The target is a HotDog ACOT-type domain-containing protein from Chloroflexota, and the binder is an 87-residue minibinder.

Target sequence: MIEPAAKRVAKSAVVMSQLMLPSDANPWGNVHGGSIMKLVDSAAGVVAIRHCRTRVVTARMDEMSFLEPVFIGNVVTLKASVNDTGRTSLEVGVRVEAEDLRSGRTWHVGSAYLIFVSLDDDGKPVTVPPLLSETPDEQRRRLGARDRRTRRQR

Starting binder sequence: MKFYAKDLGKVKLKDGSIIRNYLEVMVEYDEFTKEYTLSLFKIKGKQNPDGSWRLLDAKLLDQVVVPKEEVDKVIKEYVDKGFELVS

Backbone model:
């Protein structure tokens, strides 16, 4: 069997932005955590599908810490890319930033890491293309993904 | 999209802030598949002494996909467990 050609990190990366609307507000007037996690999963899913060109499922979503707040009226930007691949799985990292539209200030809200499994048409796991990490940042993210995998086993 | 929540309690910190933990069920309808996705999160937030709120952590605990005709039954199970519609 011929292995698929390695794919560049940049070929599947995505930047998505969303305005936080009053409908995203929890009872305390802050953004629902679920709304942010949905956007995270969506952005990561786009990346996973672009890399694999198959159906994918979210196998794991690590707990996300919010280092800074997100408010209604902010624009949330999700920057997602593949960190590492296994045989039938891949880790996608998502950096979440928020922008206050009136001041133009932006800040890092947090980062999330998700594991997807690639599936064939019968719902069985299938081999994912290998990853080509080209830049120092991409190589660092790959090492981070491997470290996270090790910590998950403990 | 609808959210149901169940309070898990508060912890008051020495500086006067309050840590609040709750469960949150997000109910989404997919027009393409004609199915509902219900996502259960554990959410931690902090209320500062000035009254302002911020998220601290979110963790996905469970997710199920159900057909339209079964979604009300699943929602009722959450409501019976103390979840309330919050938005």

Nothing here was measured in a lab: the structures are computed, and each mutation's effect was called from how a structure prediction model scored the interface.

The first design changed three neighbors on the binder's strand 4: L55->M, D57->E and A58->D. The model said this set would greatly weaken the interface with the target, so the starting design remained the best design so far. Originally, L55 rested against the target's G33 and F66, D57 hydrogen-bonded to S65 despite sitting near the like-charged E63, and A58 nestled against M37 and F66. With the mutations, the model could not settle on a placement for the binder. A likely contributor is A58->D, which put a larger, charged side chain against nonpolar M37 and F66, though the three changes were not separated.

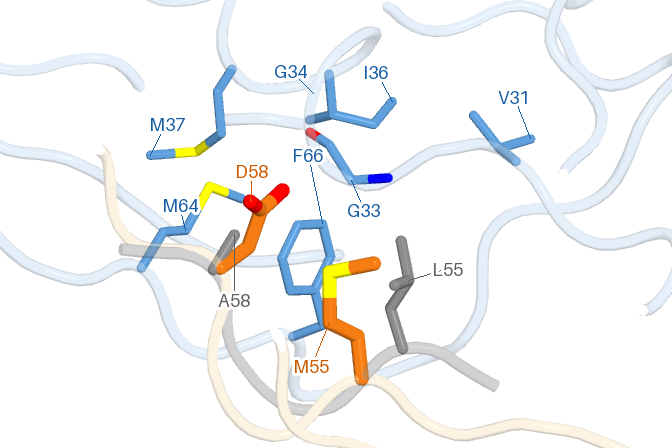
L55->M and A58->D near the target's G33, M37, M64 and F66, laid onto the earlier design's pose, with old side chains gray, new ones orange and the target's residues blue. Throughout, dashed lines are the polar contacts of just the one model drawn; the description keeps to bonds found in a majority of the models.

The next design carried one mutation, V86->I, on strand 5. The complex it formed with the target was predicted to be about as tight as the one before, and the starting design was kept. V86 touched the target's P27; I86 did too, and also reached H32. Isoleucine is only slightly larger than valine and just as nonpolar, which probably explains why so little changed.

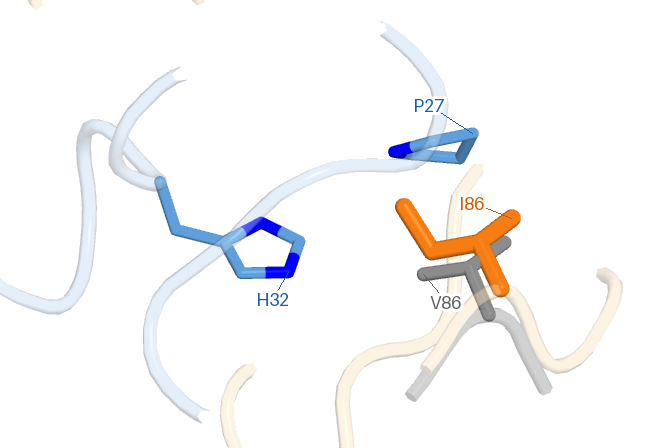
V86->I beside the target's P27 and H32.

Then came F3->T on strand 1, E28->D on strand 2 and D57->L on strand 4. With all three introduced, the predicted affinity of the binder for the target fell, and the starting design stayed in place. T3 kept F3's contact with the target's H32 but lost the one with G34. D28 preserved the salt bridge to K38. L57 touched E63 and S65, but the hydrogen bond from D57 to S65 was gone, and the binder's M26 also lost its contact with K38. Swapping a polar side chain for a nonpolar one at position 57 may have hurt, but the set doesn't isolate it.

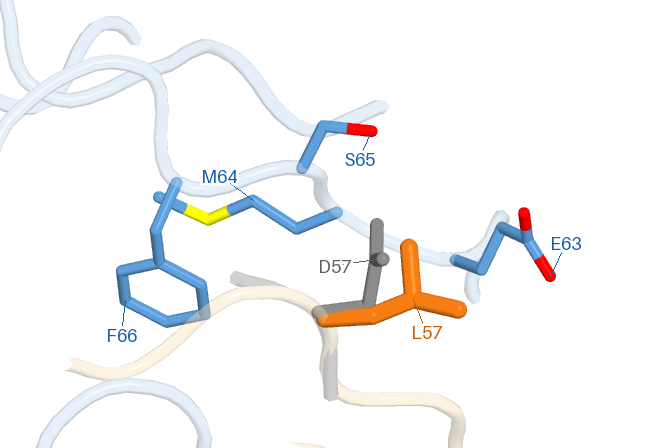
D57->L near the target's E63, M64, S65 and F66.

R54->Q, D57->S and L60->K, all on strand 4, were tried together. Set against the best design so far, this combination was predicted to outperform it, and all three mutations were carried forward. R54 had hydrogen-bonded to the backbone of the target's F66 and L67 and lain against E68 and P69; Q54 made only faint contact with N30 and P69. K60, like L60 before it, had little to do with the target. S57, however, hydrogen-bonded to E63, where D57 had brought a like charge. Removing that repulsion while keeping a polar group is a plausible reason for the gain, though it can't be credited to D57->S alone.

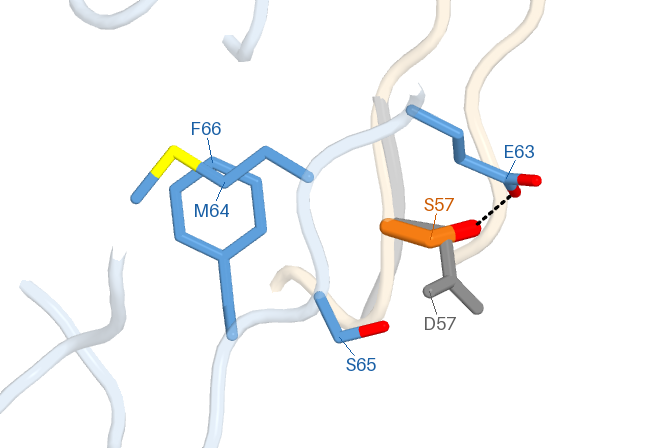
D57->S near the target's E63, M64, S65 and F66.

The next design changed only A58 on strand 4, to tyrosine: A58->Y. The model said this would severely weaken the interface with the target, and the best design so far was unchanged. A58 sat against the target's M37 and F66, and its backbone paired with that of M64. With Y58, no dependable placement emerged. Since this was the only change, the predicted loss belongs to it, and the likely reason is size: tyrosine is far bulkier than alanine.

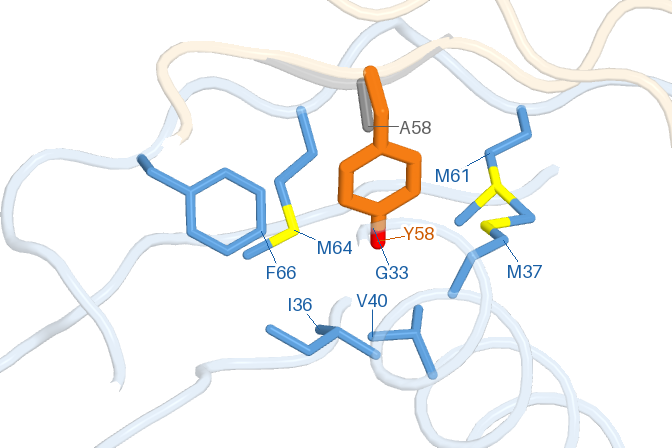
A58->Y near the target's G33, M37, M64 and F66.

L56->F and K59->F, also on strand 4, formed the next pair. The complex with this binder was predicted to be looser than with the best design so far, so neither mutation was kept. F56 retained the backbone-to-backbone hydrogen bond with the target's F66. F59 still touched E63, as K59 had, and added D62. Both of those target residues are acidic, so trading a positively charged lysine for an uncharged ring may have been the cost, but the pair was not split.

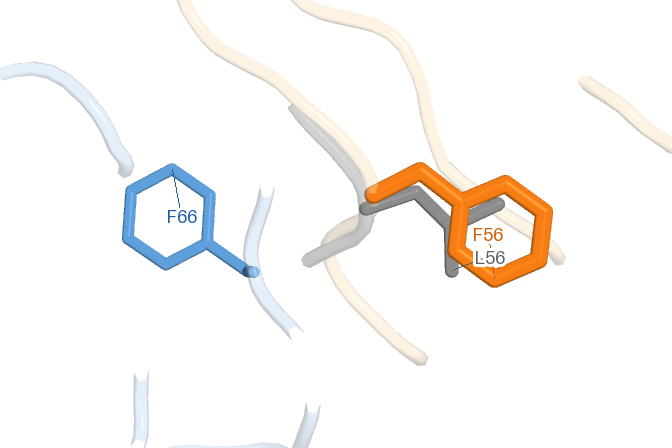
L56->F beside the target's F66.

Next were Y22->F on strand 2 and F41->L on strand 3. With both introduced, the predicted affinity of the binder for the target fell, and the earlier design was retained. F22 still lay against the target's W28, just as Y22 had. F41 had touched G34 and M37, while L41 reached only M37; M26 also lost its contact with K38. The smaller, non-aromatic leucine probably covered less of the target, though Y22->F can't be ruled out as a contributor.

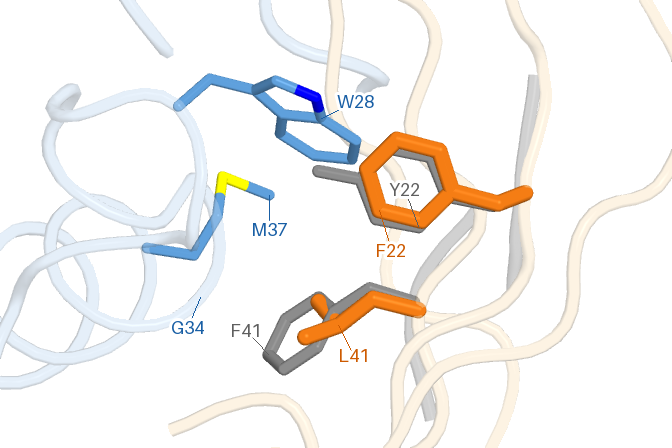
Y22->F and F41->L near the target's W28, G34 and M37.

Another design combined E24->Y and M26->N on strand 2 with L55->A on strand 4. Set against the best design so far, it was predicted to fall far short, and it was dropped. E24 had hydrogen-bonded to the target's H32 and to the backbone of G34; Y24 merely touched G34. N26 had only a slight contact with K38, where M26 had covered both G34 and K38. A55 kept F66 but lost G33. A new salt bridge between the binder's K60 and the target's D41 evidently did not compensate. Losing glutamate's charged, hydrogen-bonding group is a likely part of the problem, but three changes were mixed here.

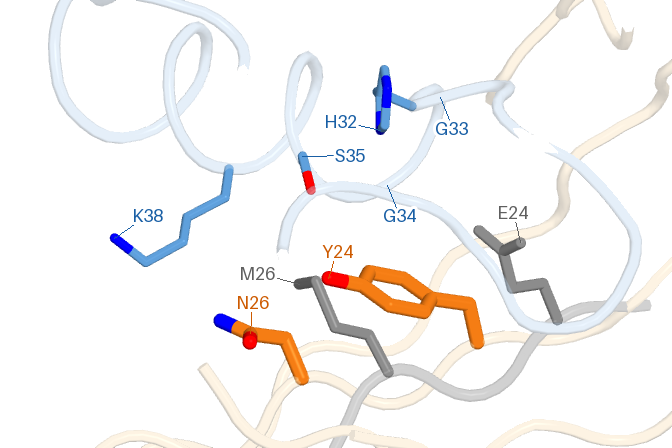
E24->Y and M26->N near the target's H32, G34 and K38.

A5->S on strand 1 and W53->L on strand 4 came next. The model said this pair strengthens the interface with the target, and both mutations were carried forward. Position 5 had no steady contact with the target before or after. L53 still rested against W28 and N30, as W53 had, although the backbone hydrogen bond to N30 disappeared. The contacts don't explain the predicted gain; they show only that leucine could cover the same two residues as the larger tryptophan.

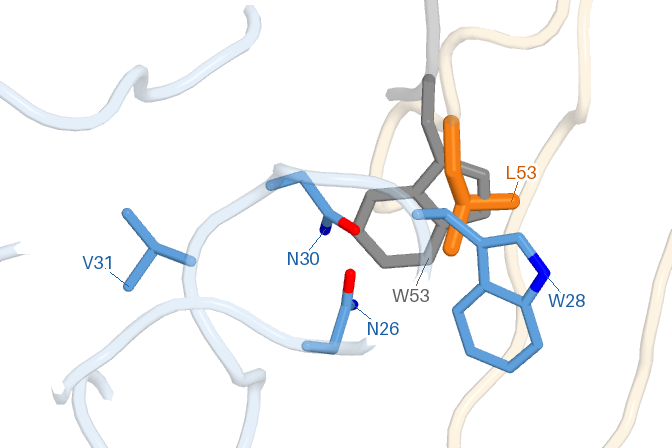
W53->L near the target's N26, W28, N30 and V31.

The following design held F3->Y on strand 1, E28->K on strand 2 and I43->F on strand 3. The complex with this binder was predicted to be much looser than with the best design so far, which therefore stood. Y3 touched the target's H32 and G34, and F43 touched G33 and M37, so both had at least as many partners as before. E28, though, had formed a salt bridge with K38, and K28 made no steady contact at all. Placing one positive charge opposite another is the most likely fault, though the set doesn't prove it.

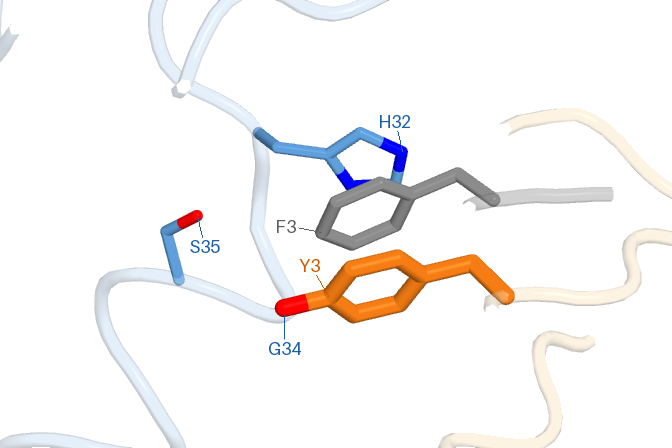
F3->Y near the target's H32, G34 and S35.

E24->S on strand 2 was then combined with A58->K and K59->R on strand 4. With these introduced, the predicted affinity of the binder for the target fell sharply, and none was kept. Beforehand, E24 hydrogen-bonded to the target's H32 and to the backbone of G34, A58 fitted against M37 and F66, and K59 lay along E63. Afterward, the model gave no trustworthy pose. A long, charged lysine replacing small A58 beside nonpolar residues is a likely culprit, but E24->S may have contributed.

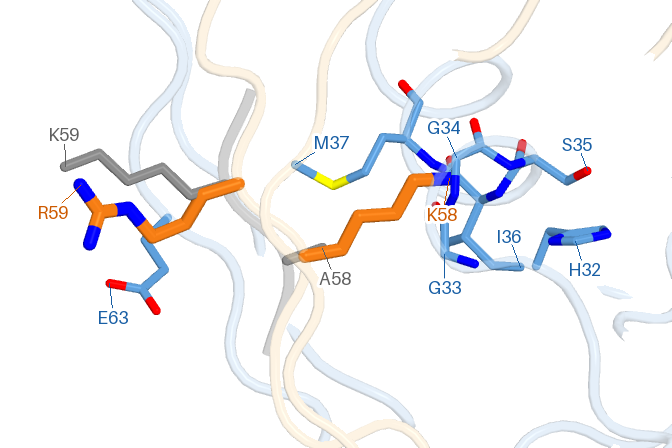
A58->K and K59->R near the target's G33, M37 and E63, laid onto the earlier design's pose.

K68->E, in the binder's helix 1, was tested alone. Set against the best design so far, it was predicted to match it, and the earlier design was kept. Neither K68 nor E68 had a steady contact with the target, so even a reversal of charge probably had little there to act on.

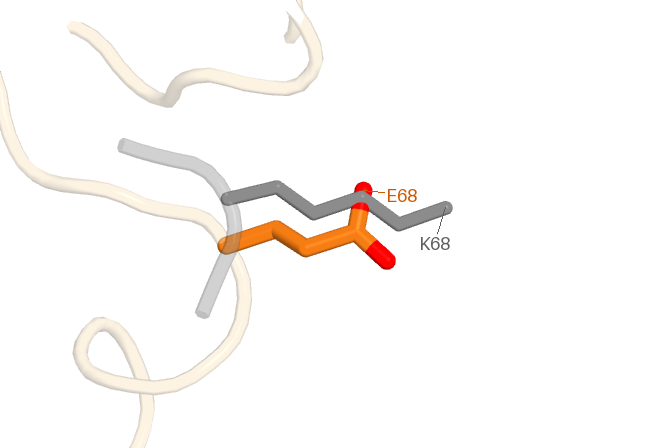
K68->E in the binder's helix, with no target residue close enough to be drawn.

L55->P, on strand 4, was also a single mutation. The model said it strengthens the interface with the target, and it was carried forward. L55 had touched the target's G33 and F66; P55 kept F66 and exchanged G33 for H32. Nearby, G51 gained a backbone hydrogen bond to W28, and S52 came to rest against W28. M1 also reached D24, while I43 lost G33 and L53 lost N30. The new contacts around W28 may have outweighed those losses.

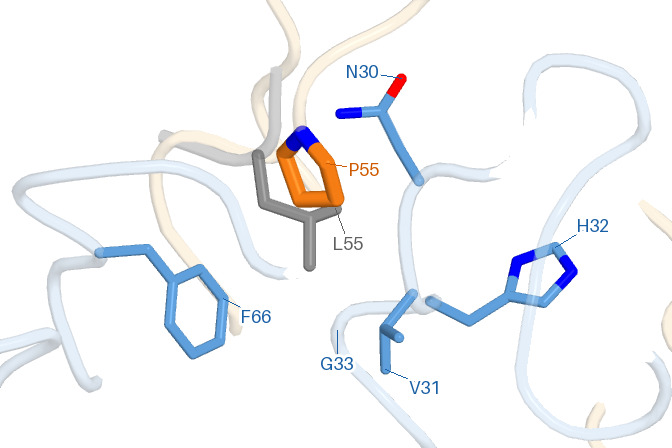
L55->P near the target's N30, H32, G33 and F66.

The next set was E24->D and E28->I on strand 2, with L56->P on strand 4. The complex with this binder was predicted to be far looser than with the best design so far, which was left unchanged. Until then, E24 had bonded to the target's H32 and the backbone of G34, E28 had paired with K38, and L56 had shared a backbone-to-backbone hydrogen bond with F66. No reliable pose survived the changes. E28->I removed the negative charge that had faced K38, a probable cost, but the three effects can't be told apart.

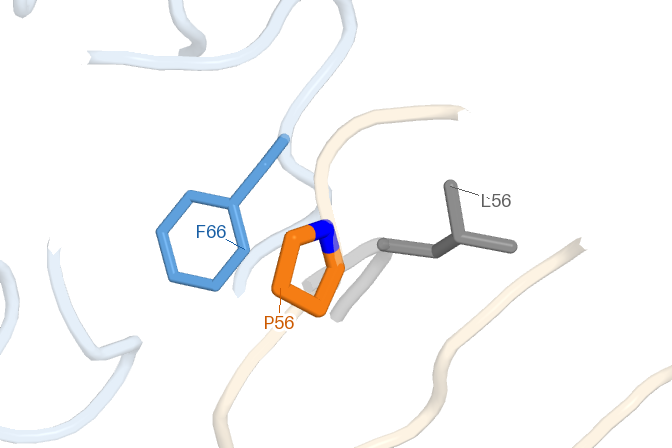
L56->P beside the target's F66, laid onto the earlier design's pose.

F41->M on strand 3 was paired with A58->M on strand 4. With both introduced, the predicted affinity of the binder for the target dropped steeply, and the previous design was kept. M41 held the same partners as F41, the target's G34 and M37. M58 kept A58's contacts with G33, M37 and F66 and added M64. Elsewhere, M26 lost K38 and P55 lost H32. Methionine is nonpolar but much larger than alanine, so crowding at position 58 may have disturbed the surroundings, although F41->M was changed too.

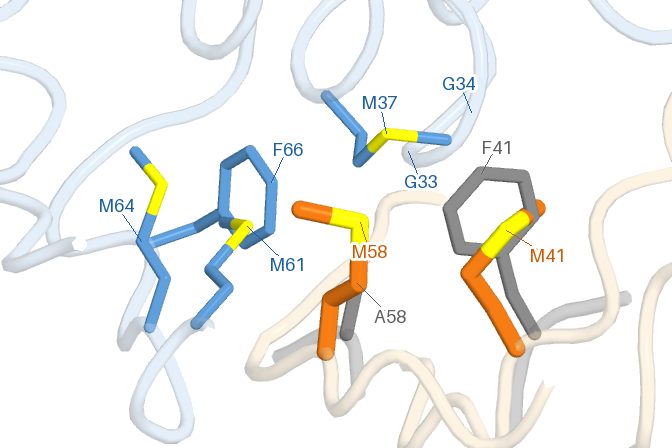
F41->M and A58->M near the target's G34, M37, M64 and F66.

The overall best was therefore the design that took in L55->P, on top of R54->Q, D57->S, L60->K, A5->S and W53->L. It was predicted to be far better than the starting design, with a confidently modelled interface.

Final binder sequence: MKFYSKDLGKVKLKDGSIIRNYLEVMVEYDEFTKEYTLSLFKIKGKQNPDGSLQPLSAKKLDQVVVPKEEVDKVIKEYVDKGFELVS

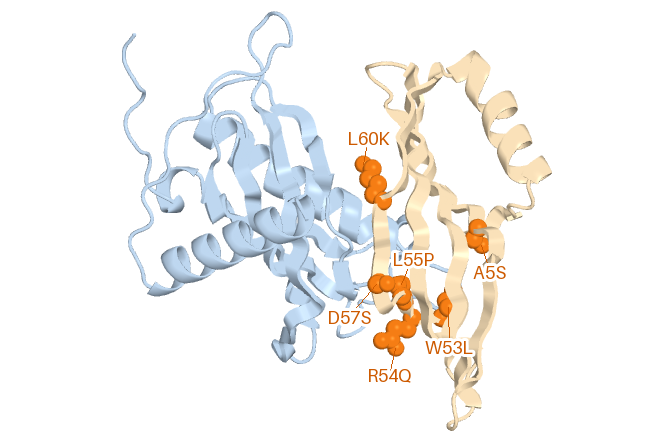
The whole final complex, with the target in pale blue, the binder in pale orange and the side chains that differ from the start as orange spheres.

What does this target want from a binder? The predictions speak most clearly about position 58, which faces the target's G33, M37 and F66. They favor keeping alanine there: tyrosine alone was predicted to be ruinous, and aspartate, lysine and methionine each appeared in sets that fared very badly.

On strand 2, the predictions favor glutamate at 24, bonding with H32 and the backbone of G34, and a negative charge at 28 to meet K38. Lysine or isoleucine at 28 is best avoided, though both were tested only in company. M26, which covers G34 and K38, and the aromatic F41, against G34 and M37, also look worth keeping, with the same caution.

Near the acidic E63, a small polar serine at 57 and a positive lysine at 59 seem suitable, while nonpolar replacements came in sets that lost ground. Around W28, leucine at 53 is compatible with a better interface, and proline at 55 was favored on its own. That doesn't make proline welcome all along the strand: at 56, it appeared in a set that failed badly. Finally, V86 tolerated isoleucine beside P27, and K68, away from the target, offered little to gain.